A helical minibinder against a protein-tyrosine-phosphatase

A tyrosine on a surface loop marked one side of the site on this protein-tyrosine-phosphatase, with two adjacent tyrosines in a short helix on another. The starting design, a 63-residue minibinder, met this surface with three helices. All structures and binding outcomes here came from computation, not from experiment.

Target sequence: MTKVLFVCLGNICRSPMAEGLLKKMVAEDGQSDRFLIDSAATSTYEVGRSPHKGTKKILENENVDTSQMIARQITEEDFQRFDWIIGMDQSNVEDLQRMAPTDAQHKIHLFLSRVPGKETQNVPDPYYTDNFDETYQLLTEGLKYWMQEWKKDK

Starting binder sequence: NLREREEAEFRAALAGMNDEEQEAFYEAHREERKAAYKAFKKEQKKKGKPFNERELQDFLLSV

Structure prediction before any mutation:
């Protein structure tokens, strides 16, 4: 089983979009039973809220149900439970590194780190840019490379 | 730390609000953050500096 947690600052724009898109990808491949997929925030600003309307629109067009997605802050239990803890930008990764126990540091990755030529790039935050399509395109690209990594293991 | 204090103040303000007031508060906060983001990005370009996420977050906490 592959246990993946996507993380951004607020858990309303980028990380729920990545969660929903990966859930769709694994379902289309008949692999849903092999994955545990969730998302969380580094901060508490948005705790209790549903995804941003821009993220909901993207996921609705992909036929992904968002009704159960509720913003939450990452917990100590998350660092033990998940195999992959993926920050959307460098500040997310830095925050995760400060929060994580020593034995979970190796689980923390930058989202685009598997994309050739974009390994150090951030996923833009549409909270500020209003450009949900740009974020969507980069998340779709990155998830293809992440799936290649996870498929190598079996 | 400074972000934890700001988060606590933000959540304390929300606790006194009904649903309509909370939505207005979230939207006003987002508009302020978008304006600060735009100003930060313009200043970095003016200085010839690449965009840095940590510096953005520090800037947002200073305003």
């Amino acid at each position: 089983m592959t246990k993946v947690l996507f993380v951004c600052l607020g858990n309303i724009c980028r990380s729920p979009m990545a969660e929903g898109l990966l859930k769709k990808m694994v379902a289309e491949d008949g692999q849903s039973d092999r994955f545990l997929i969730d998302s969380a925030a580094t901060s508490t600003y948005e705790v209790g809220r549903s995804p941003h309307k821009g993220t909901k629109k993207i996921l609705e067009n992909e036929n992904v149900d968002t009704s159960q997605m509720i913003a939450r802050q990452i917990t100590e239990e998350d660092f033990q439970r998940f195999d992959w803890i993926i920050g959307m930008d460098q500040s997310n990764v830095e925050d995760l590194q400060r929060m994580a126990p020593t034995d979970a540091q190796h689980k923390i990755h930058l989202f685009l780190s598997r994309v050739p030529g974009k390994e150090t790039q951030n996923v833009p935050d549409p909270y500020y840019t209003d450009n949900f399509d740009e974020t969507y395109q980069l998340l779709t690209e990155g998830l293809k490379y992440w799936m290649q990594e996870w498929k190598k293991d079996k | 730390n400074l972000r934890e204090r700001e988060e606590a103040e933000f959540r304390a303000a929300l606790a006194g609000m009904n649903d309509e007031e909370q939505e207005a508060f979230y939207e006003a906060h987002r508009e302020e953050r978008k304006a600060a983001y735009k100003a930060f990005k313009k200043e970095q370009k003016k200085k010839g500096k690449p965009f840095n996420e940590r510096e953005l977050q520090d800037f947002l906490l200073s305003v």

Each mutation was made in the binder, on the best design so far, called the baseline.

1. E7Q changed a helix 1 glutamate that packed against the target's Ser43 and Tyr45 and hydrogen-bonded to both the side chain and backbone of its Thr44. Predicted target engagement fell sharply, and no reliable complex emerged. Glutamine is nearly the same shape, which suggested that this loop needed the carboxylate as a hydrogen-bond acceptor.

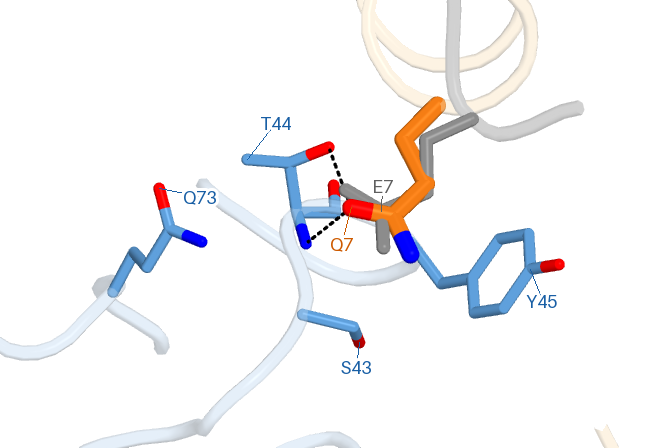
E7Q beside target Ser43, Thr44 and Tyr45, with the old side chain gray, the new one orange and target residues blue. Each close-up shows one of several predicted models, with close polar atoms joined by dashes; the discussion ignores those that don't recur across predictions.

2. K34F replaced a helix 2 lysine that lay against target Tyr128 and formed a salt bridge with target Asp130. Following this mutation, the target was predicted to be bound far worse, and the binder could not be placed with confidence. Phenylalanine cannot pair with an aspartate, and its rigid ring may have fitted poorly.

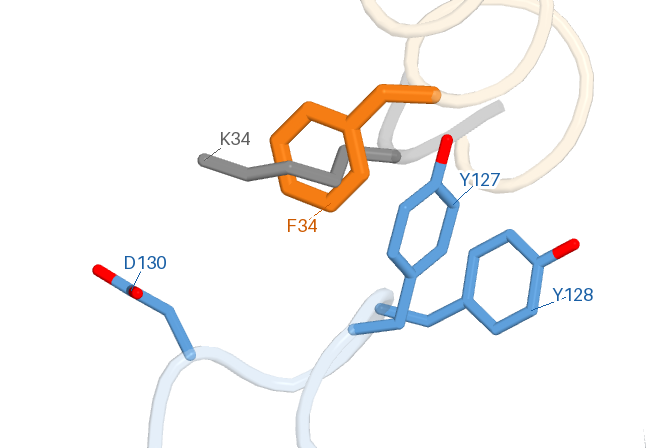
K34F near target Tyr127, Tyr128 and Asp130.

3. R30I altered a well-connected arginine in helix 2. On the target, it packed against His52 and Tyr127, hydrogen-bonded to His52 and the backbone of Pro126 and Tyr127, and paired with Asp130. The mutation was computed to destabilize binding. Isoleucine kept only the Tyr127 packing, and binder Lys34 came off target Tyr128. The lost polar contacts were the likely cost.

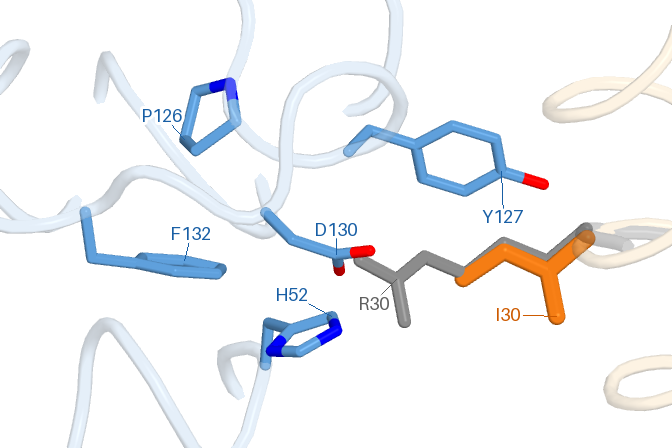
R30I among target His52, Pro126, Tyr127 and Asp130.

4. R11V shortened a helix 1 arginine that rested on target Thr44 and hydrogen-bonded to its backbone. The mutant behaved in the model as a severely compromised binder, with no dependable binding mode. Valine probably lacked the reach, and its branching also suits a helix poorly.

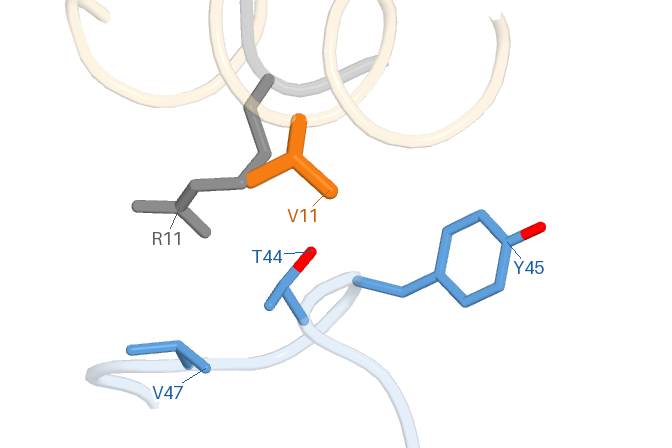
R11V, laid onto the baseline's pose, near target Thr44, Tyr45 and Val47.

5. Y26H exchanged a helix 2 tyrosine that packed on target Glu46 and Arg49 and hydrogen-bonded to the backbone of target Tyr45. Predicted binding went up, and this became the baseline. Histidine kept the packing and hydrogen-bonded to both Glu46 and Arg49, plausibly because its ring can donate and accept at once. Elsewhere, binder Glu53 gained contact with target Ser91, while binder Arg11 lost its backbone bond to Thr44, so that bond appeared dispensable.

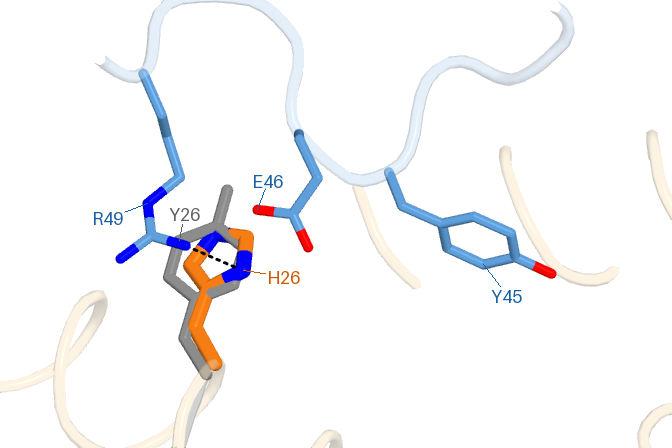
Y26H beside target Tyr45, Glu46 and Arg49.

6. E7D trimmed one methylene from the glutamate that held the target's Ser43–Tyr45 loop. Computed engagement was greatly reduced. Aspartate still reached Ser43 and the Thr44 backbone, but missed Tyr45 and the Thr44 side chain. In helix 2, His26 lost its hydrogen bond to target Arg49, and Arg30 left target His52. Charge without length was apparently not enough.

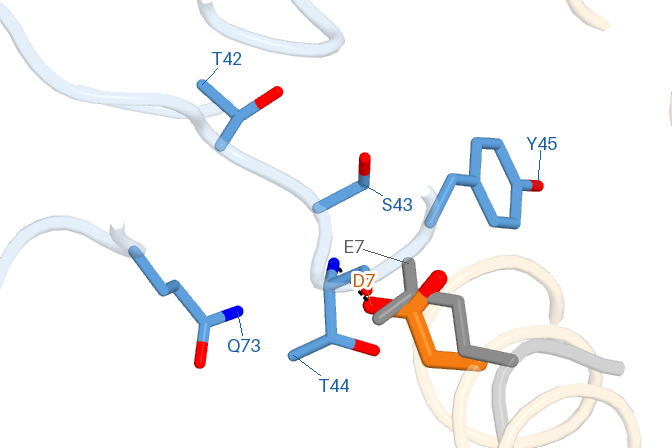
E7D against target Ser43, Thr44 and Tyr45.

7. E53P replaced a helix 3 glutamate that touched target Asp89 and Ser91, putting two negative charges close together. The target was predicted to be bound better, and the mutation joined Y26H in the baseline. Proline packed on target Asp89, Ser91 and Asn122, while binder Leu56 gained packing and Gln57 a hydrogen bond with target Tyr128. Relief of the repulsion probably helped, and proline, which is well tolerated at the start of a helix, may have seated helix 3 better.

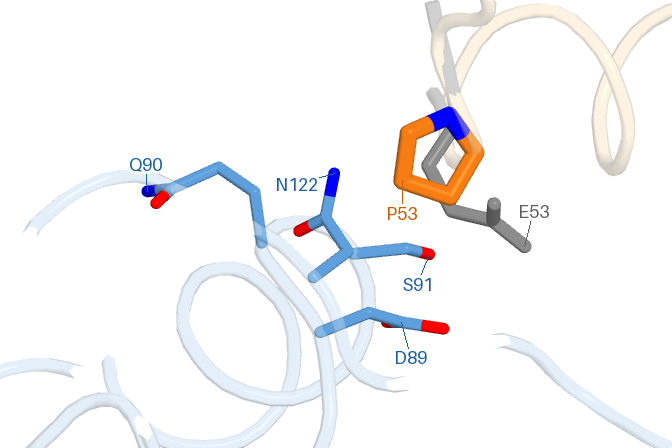
E53P near target Asp89, Ser91 and Asn122.

8. E7K reversed the charge on the side chain hydrogen-bonded to target Thr44. The modelled effect was strongly destabilizing, leaving no trustworthy complex. Lysine's side chain cannot accept hydrogen bonds, so this fitted the idea that the loop needed a carboxylate.

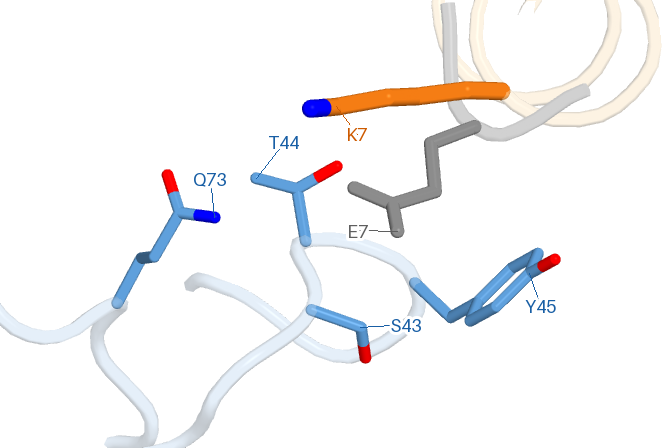
E7K, overlaid on the baseline's pose, by target Ser43, Thr44 and Tyr45.

9. R30H put a ring in place of the arginine spanning target His52, Pro126, Tyr127 and Asp130. The mutant behaved as a predicted equal of the baseline and was not kept. Histidine held only the Tyr127 packing and the hydrogen bond to its backbone, while binder Lys34 and Tyr37 lost packing on target Tyr128 and Thr129, respectively. That backbone bond, which isoleucine could not make, may have mattered more than the salt bridge.

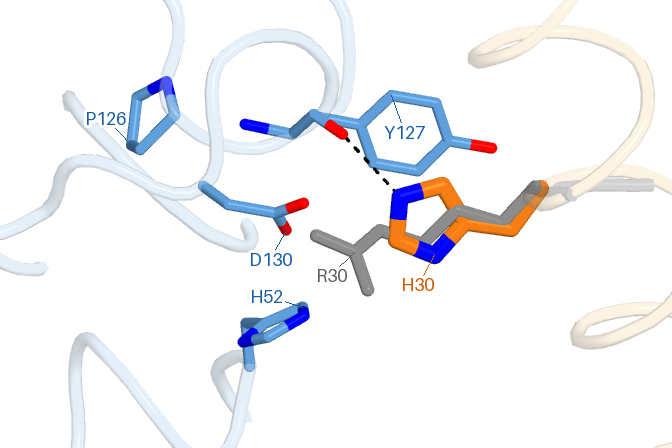
R30H with target His52, Pro126, Tyr127 and Asp130.

10. R5Q neutralized a helix 1 arginine that had no persistent contact with the target. Predicted binding stayed put, and so did the baseline. Glutamine made no lasting contact either, as expected away from the interface.

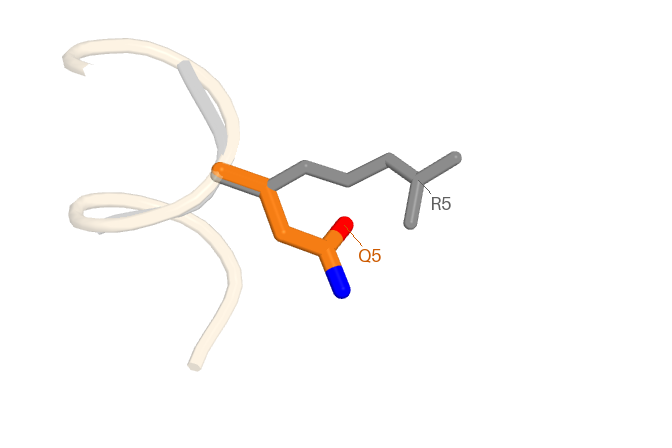
R5Q, with no target residue close enough to be drawn.

11. R30K kept the positive charge opposite target Asp130 but removed the guanidinium that also bonded to His52 and the Pro126–Tyr127 backbone. Predicted engagement dropped steeply, and the binder's position became uncertain. Since histidine had been tolerated, a flat hydrogen-bond donor seemed more important here than charge.

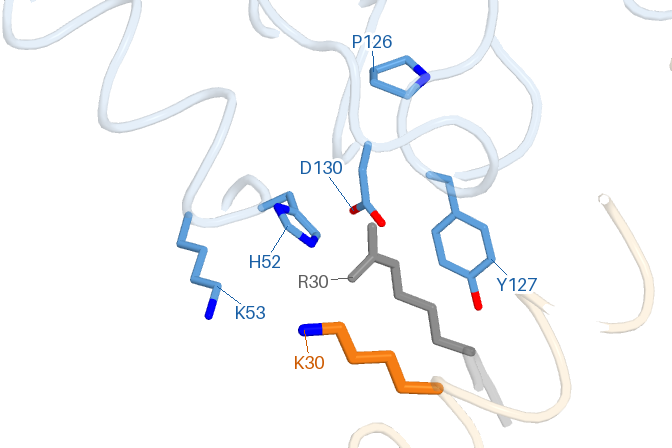
R30K, superposed on the baseline's pose, near target His52, Tyr127 and Asp130.

12. E7Q was tried again, now alongside Y26H/E53P, with the glutamate still gripping target Ser43, Thr44 and Tyr45. Following the mutation, the target was again predicted to be bound far worse, without a credible complex. The gains in the other helices evidently could not cover for the carboxylate.

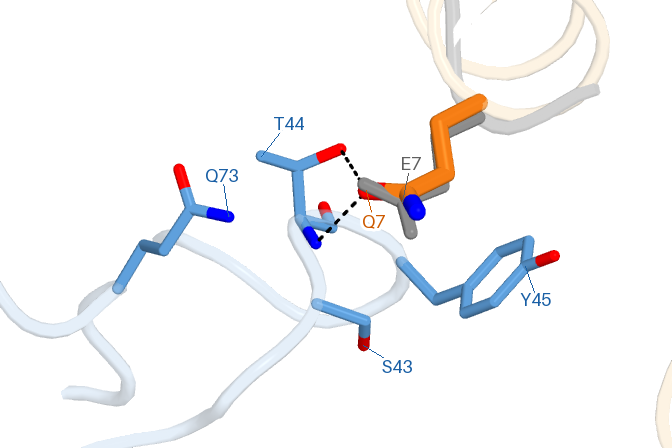
E7Q in the Y26H/E53P background, beside target Ser43, Thr44 and Tyr45.

13. R54D reversed the charge of a helix 3 arginine that packed on target Ser91 and formed a salt bridge with target Glu94. It was computed to be heavily destabilizing. Aspartate kept the packing and hydrogen-bonded to Ser91's side chain and backbone, but brought its charge close to Glu94, and binder Pro53 slipped off Ser91. Repulsion probably outweighed the new bonds.

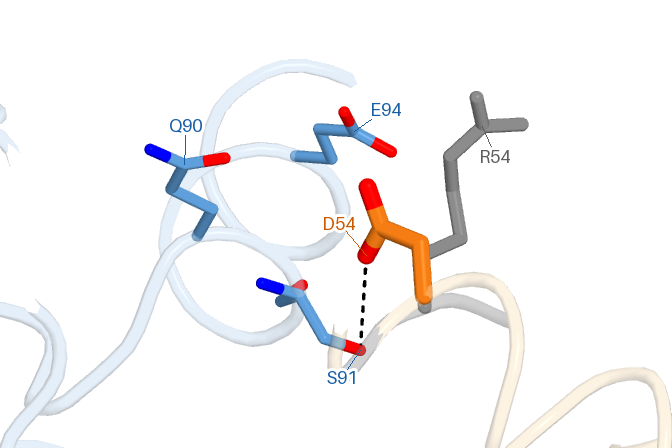
R54D near target Gln90, Ser91 and Glu94.

14. R30V placed a small, branched side chain where arginine had linked target His52, Pro126, Tyr127 and Asp130. The mutant was modelled as a much weaker binder. Like isoleucine, valine only packed on Tyr127, with no donor for its backbone. Binder His26 and Lys34 lost packing on target Glu46 and Tyr128, respectively, and a new hydrogen bond from binder Arg11 to target Thr44 did not compensate.

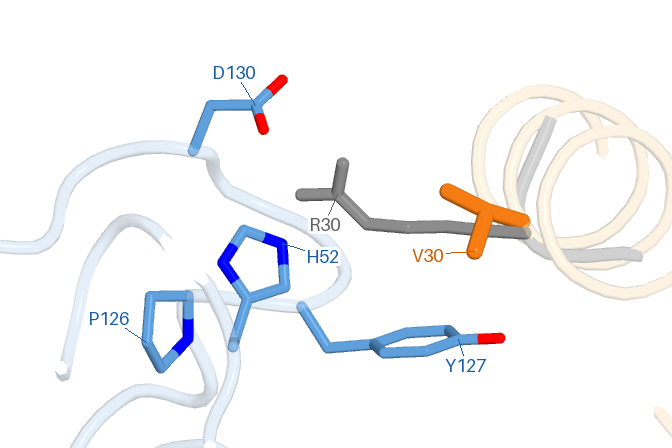
R30V among target His52, Pro126, Tyr127 and Asp130.

15. P53L swapped the proline lying against target Asp89, Ser91 and Asn122 for a larger, more flexible residue. Predicted binding went down. Leucine touched the same three residues, and binder Arg3 gained contact with target Leu9, but binder Leu56 and Gln57 both lost target Tyr128. Proline thus seemed to offer more than neutrality, perhaps by positioning helix 3.

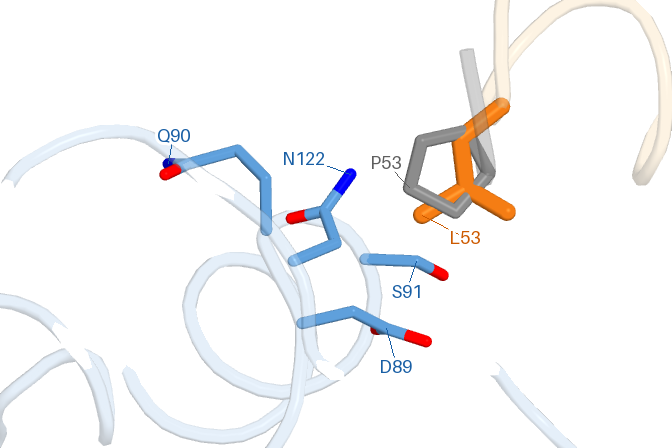
P53L against target Asp89, Ser91 and Asn122.

16. R30S substituted a short hydroxyl side chain for the arginine bonded to target His52, Pro126, Tyr127 and Asp130. Computed engagement was reduced. Serine packed on Tyr127 but made no hydrogen bond to the target, probably for lack of reach, and binder Lys34 and Gln57 lost target Tyr128. The contacts did not explain why it cost less than lysine or valine.

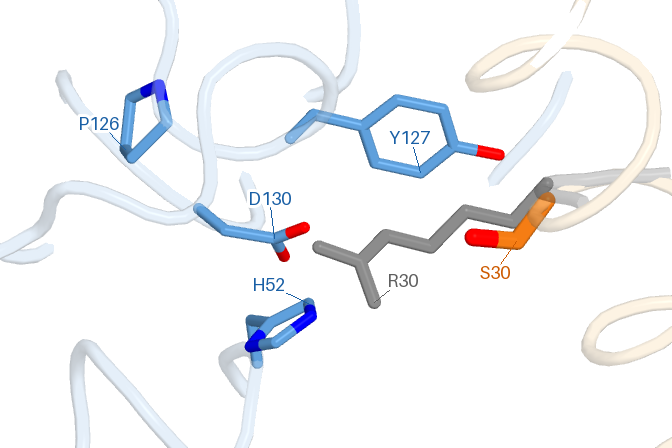
R30S near target His52, Pro126, Tyr127 and Asp130.

17. R54N put a neutral amide in place of the arginine that touched target Ser91 and paired with Glu94. The target was predicted to be bound about as well, and the baseline stood. Asparagine packed on both residues, while binder Pro53 gained target Gln90 and binder Gln57 lost its bond to target Tyr128. Set against the similarly sized aspartate, this suggested that avoiding negative charge mattered more than keeping the salt bridge.

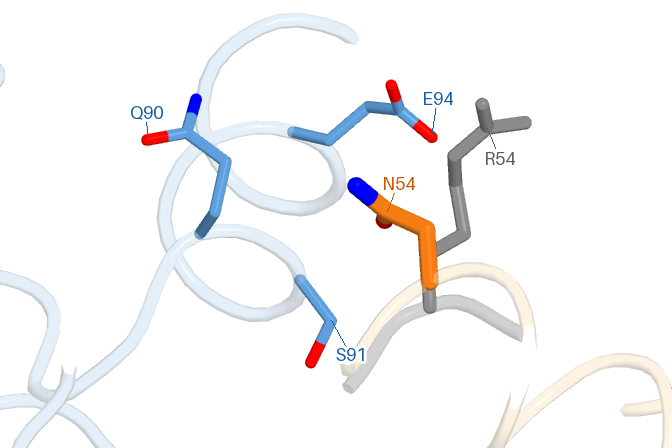
R54N beside target Gln90, Ser91 and Glu94.

18. E23D shortened a helix 2 glutamate that formed a salt bridge with target Arg49. The mutation was computed to be neutral for binding and was not carried forward. Aspartate kept the bridge, although binder His26 lost its hydrogen bond to Arg49. The flexible arginine could presumably accommodate a shorter partner.

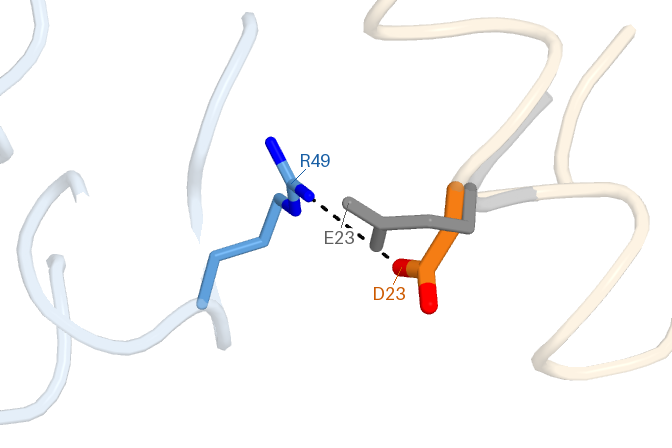
E23D facing target Arg49.

19. E23Q removed the charge from that same partner of target Arg49. The mutant behaved in the model much like the baseline, which was retained. Glutamine made a hydrogen bond in place of the salt bridge, and that apparently sufficed.

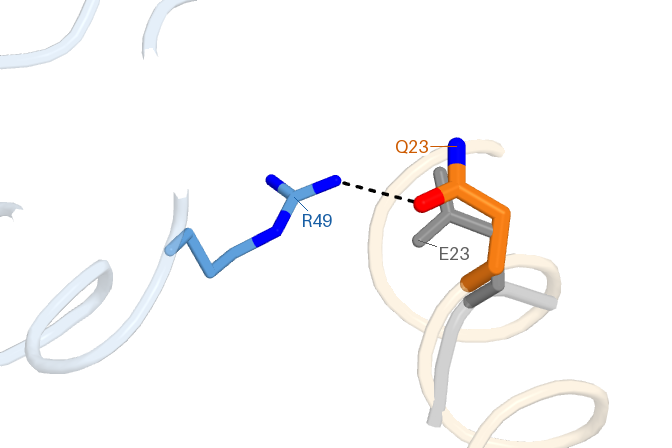
E23Q facing target Arg49.

The best design overall was Y26H/E53P, which was predicted to bind better than the starting design and had a confidently modelled interface.

Final binder sequence: NLREREEAEFRAALAGMNDEEQEAFHEAHREERKAAYKAFKKEQKKKGKPFNPRELQDFLLSV

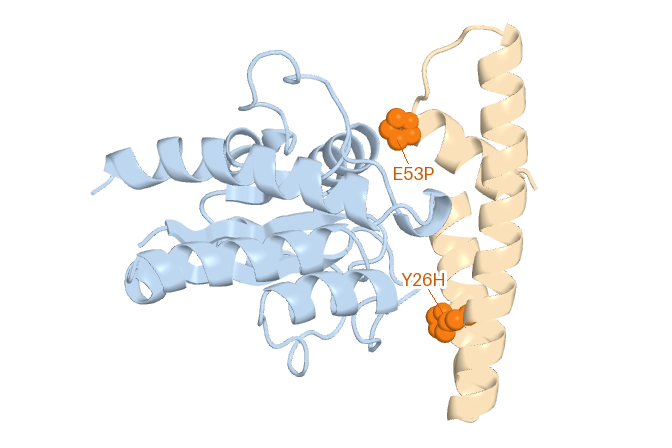
The final complex, with the target pale blue, the binder pale orange and the side chains changed from the start as orange spheres.

Along helix 1, the predictions favored glutamate at binder position 7 against the target's Ser43–Tyr45 loop, with no tolerance for the shorter, neutral or positive replacements tried. Arginine at 11 was much preferred to valine. Binder Arg3, Glu6 and Phe10 also packed on target Tyr45 but went untested.

In helix 2, they favored histidine at 26, bridging target Glu46 and Arg49, and a flat donor at 30, arginine or histidine, able to reach the backbone of target Tyr127. Lysine, serine and branched hydrophobic residues there were all disfavored. Position 34 preferred lysine to phenylalanine beside target Tyr128 and Asp130, whereas position 23 accepted an acid or an amide opposite target Arg49.

In helix 3, they favored proline at 53, which came with Leu56 and Gln57 joining the binder's contacts on target Tyr128, and either arginine or asparagine at 54. The thing to avoid at both positions was negative charge facing target Asp89 and Glu94.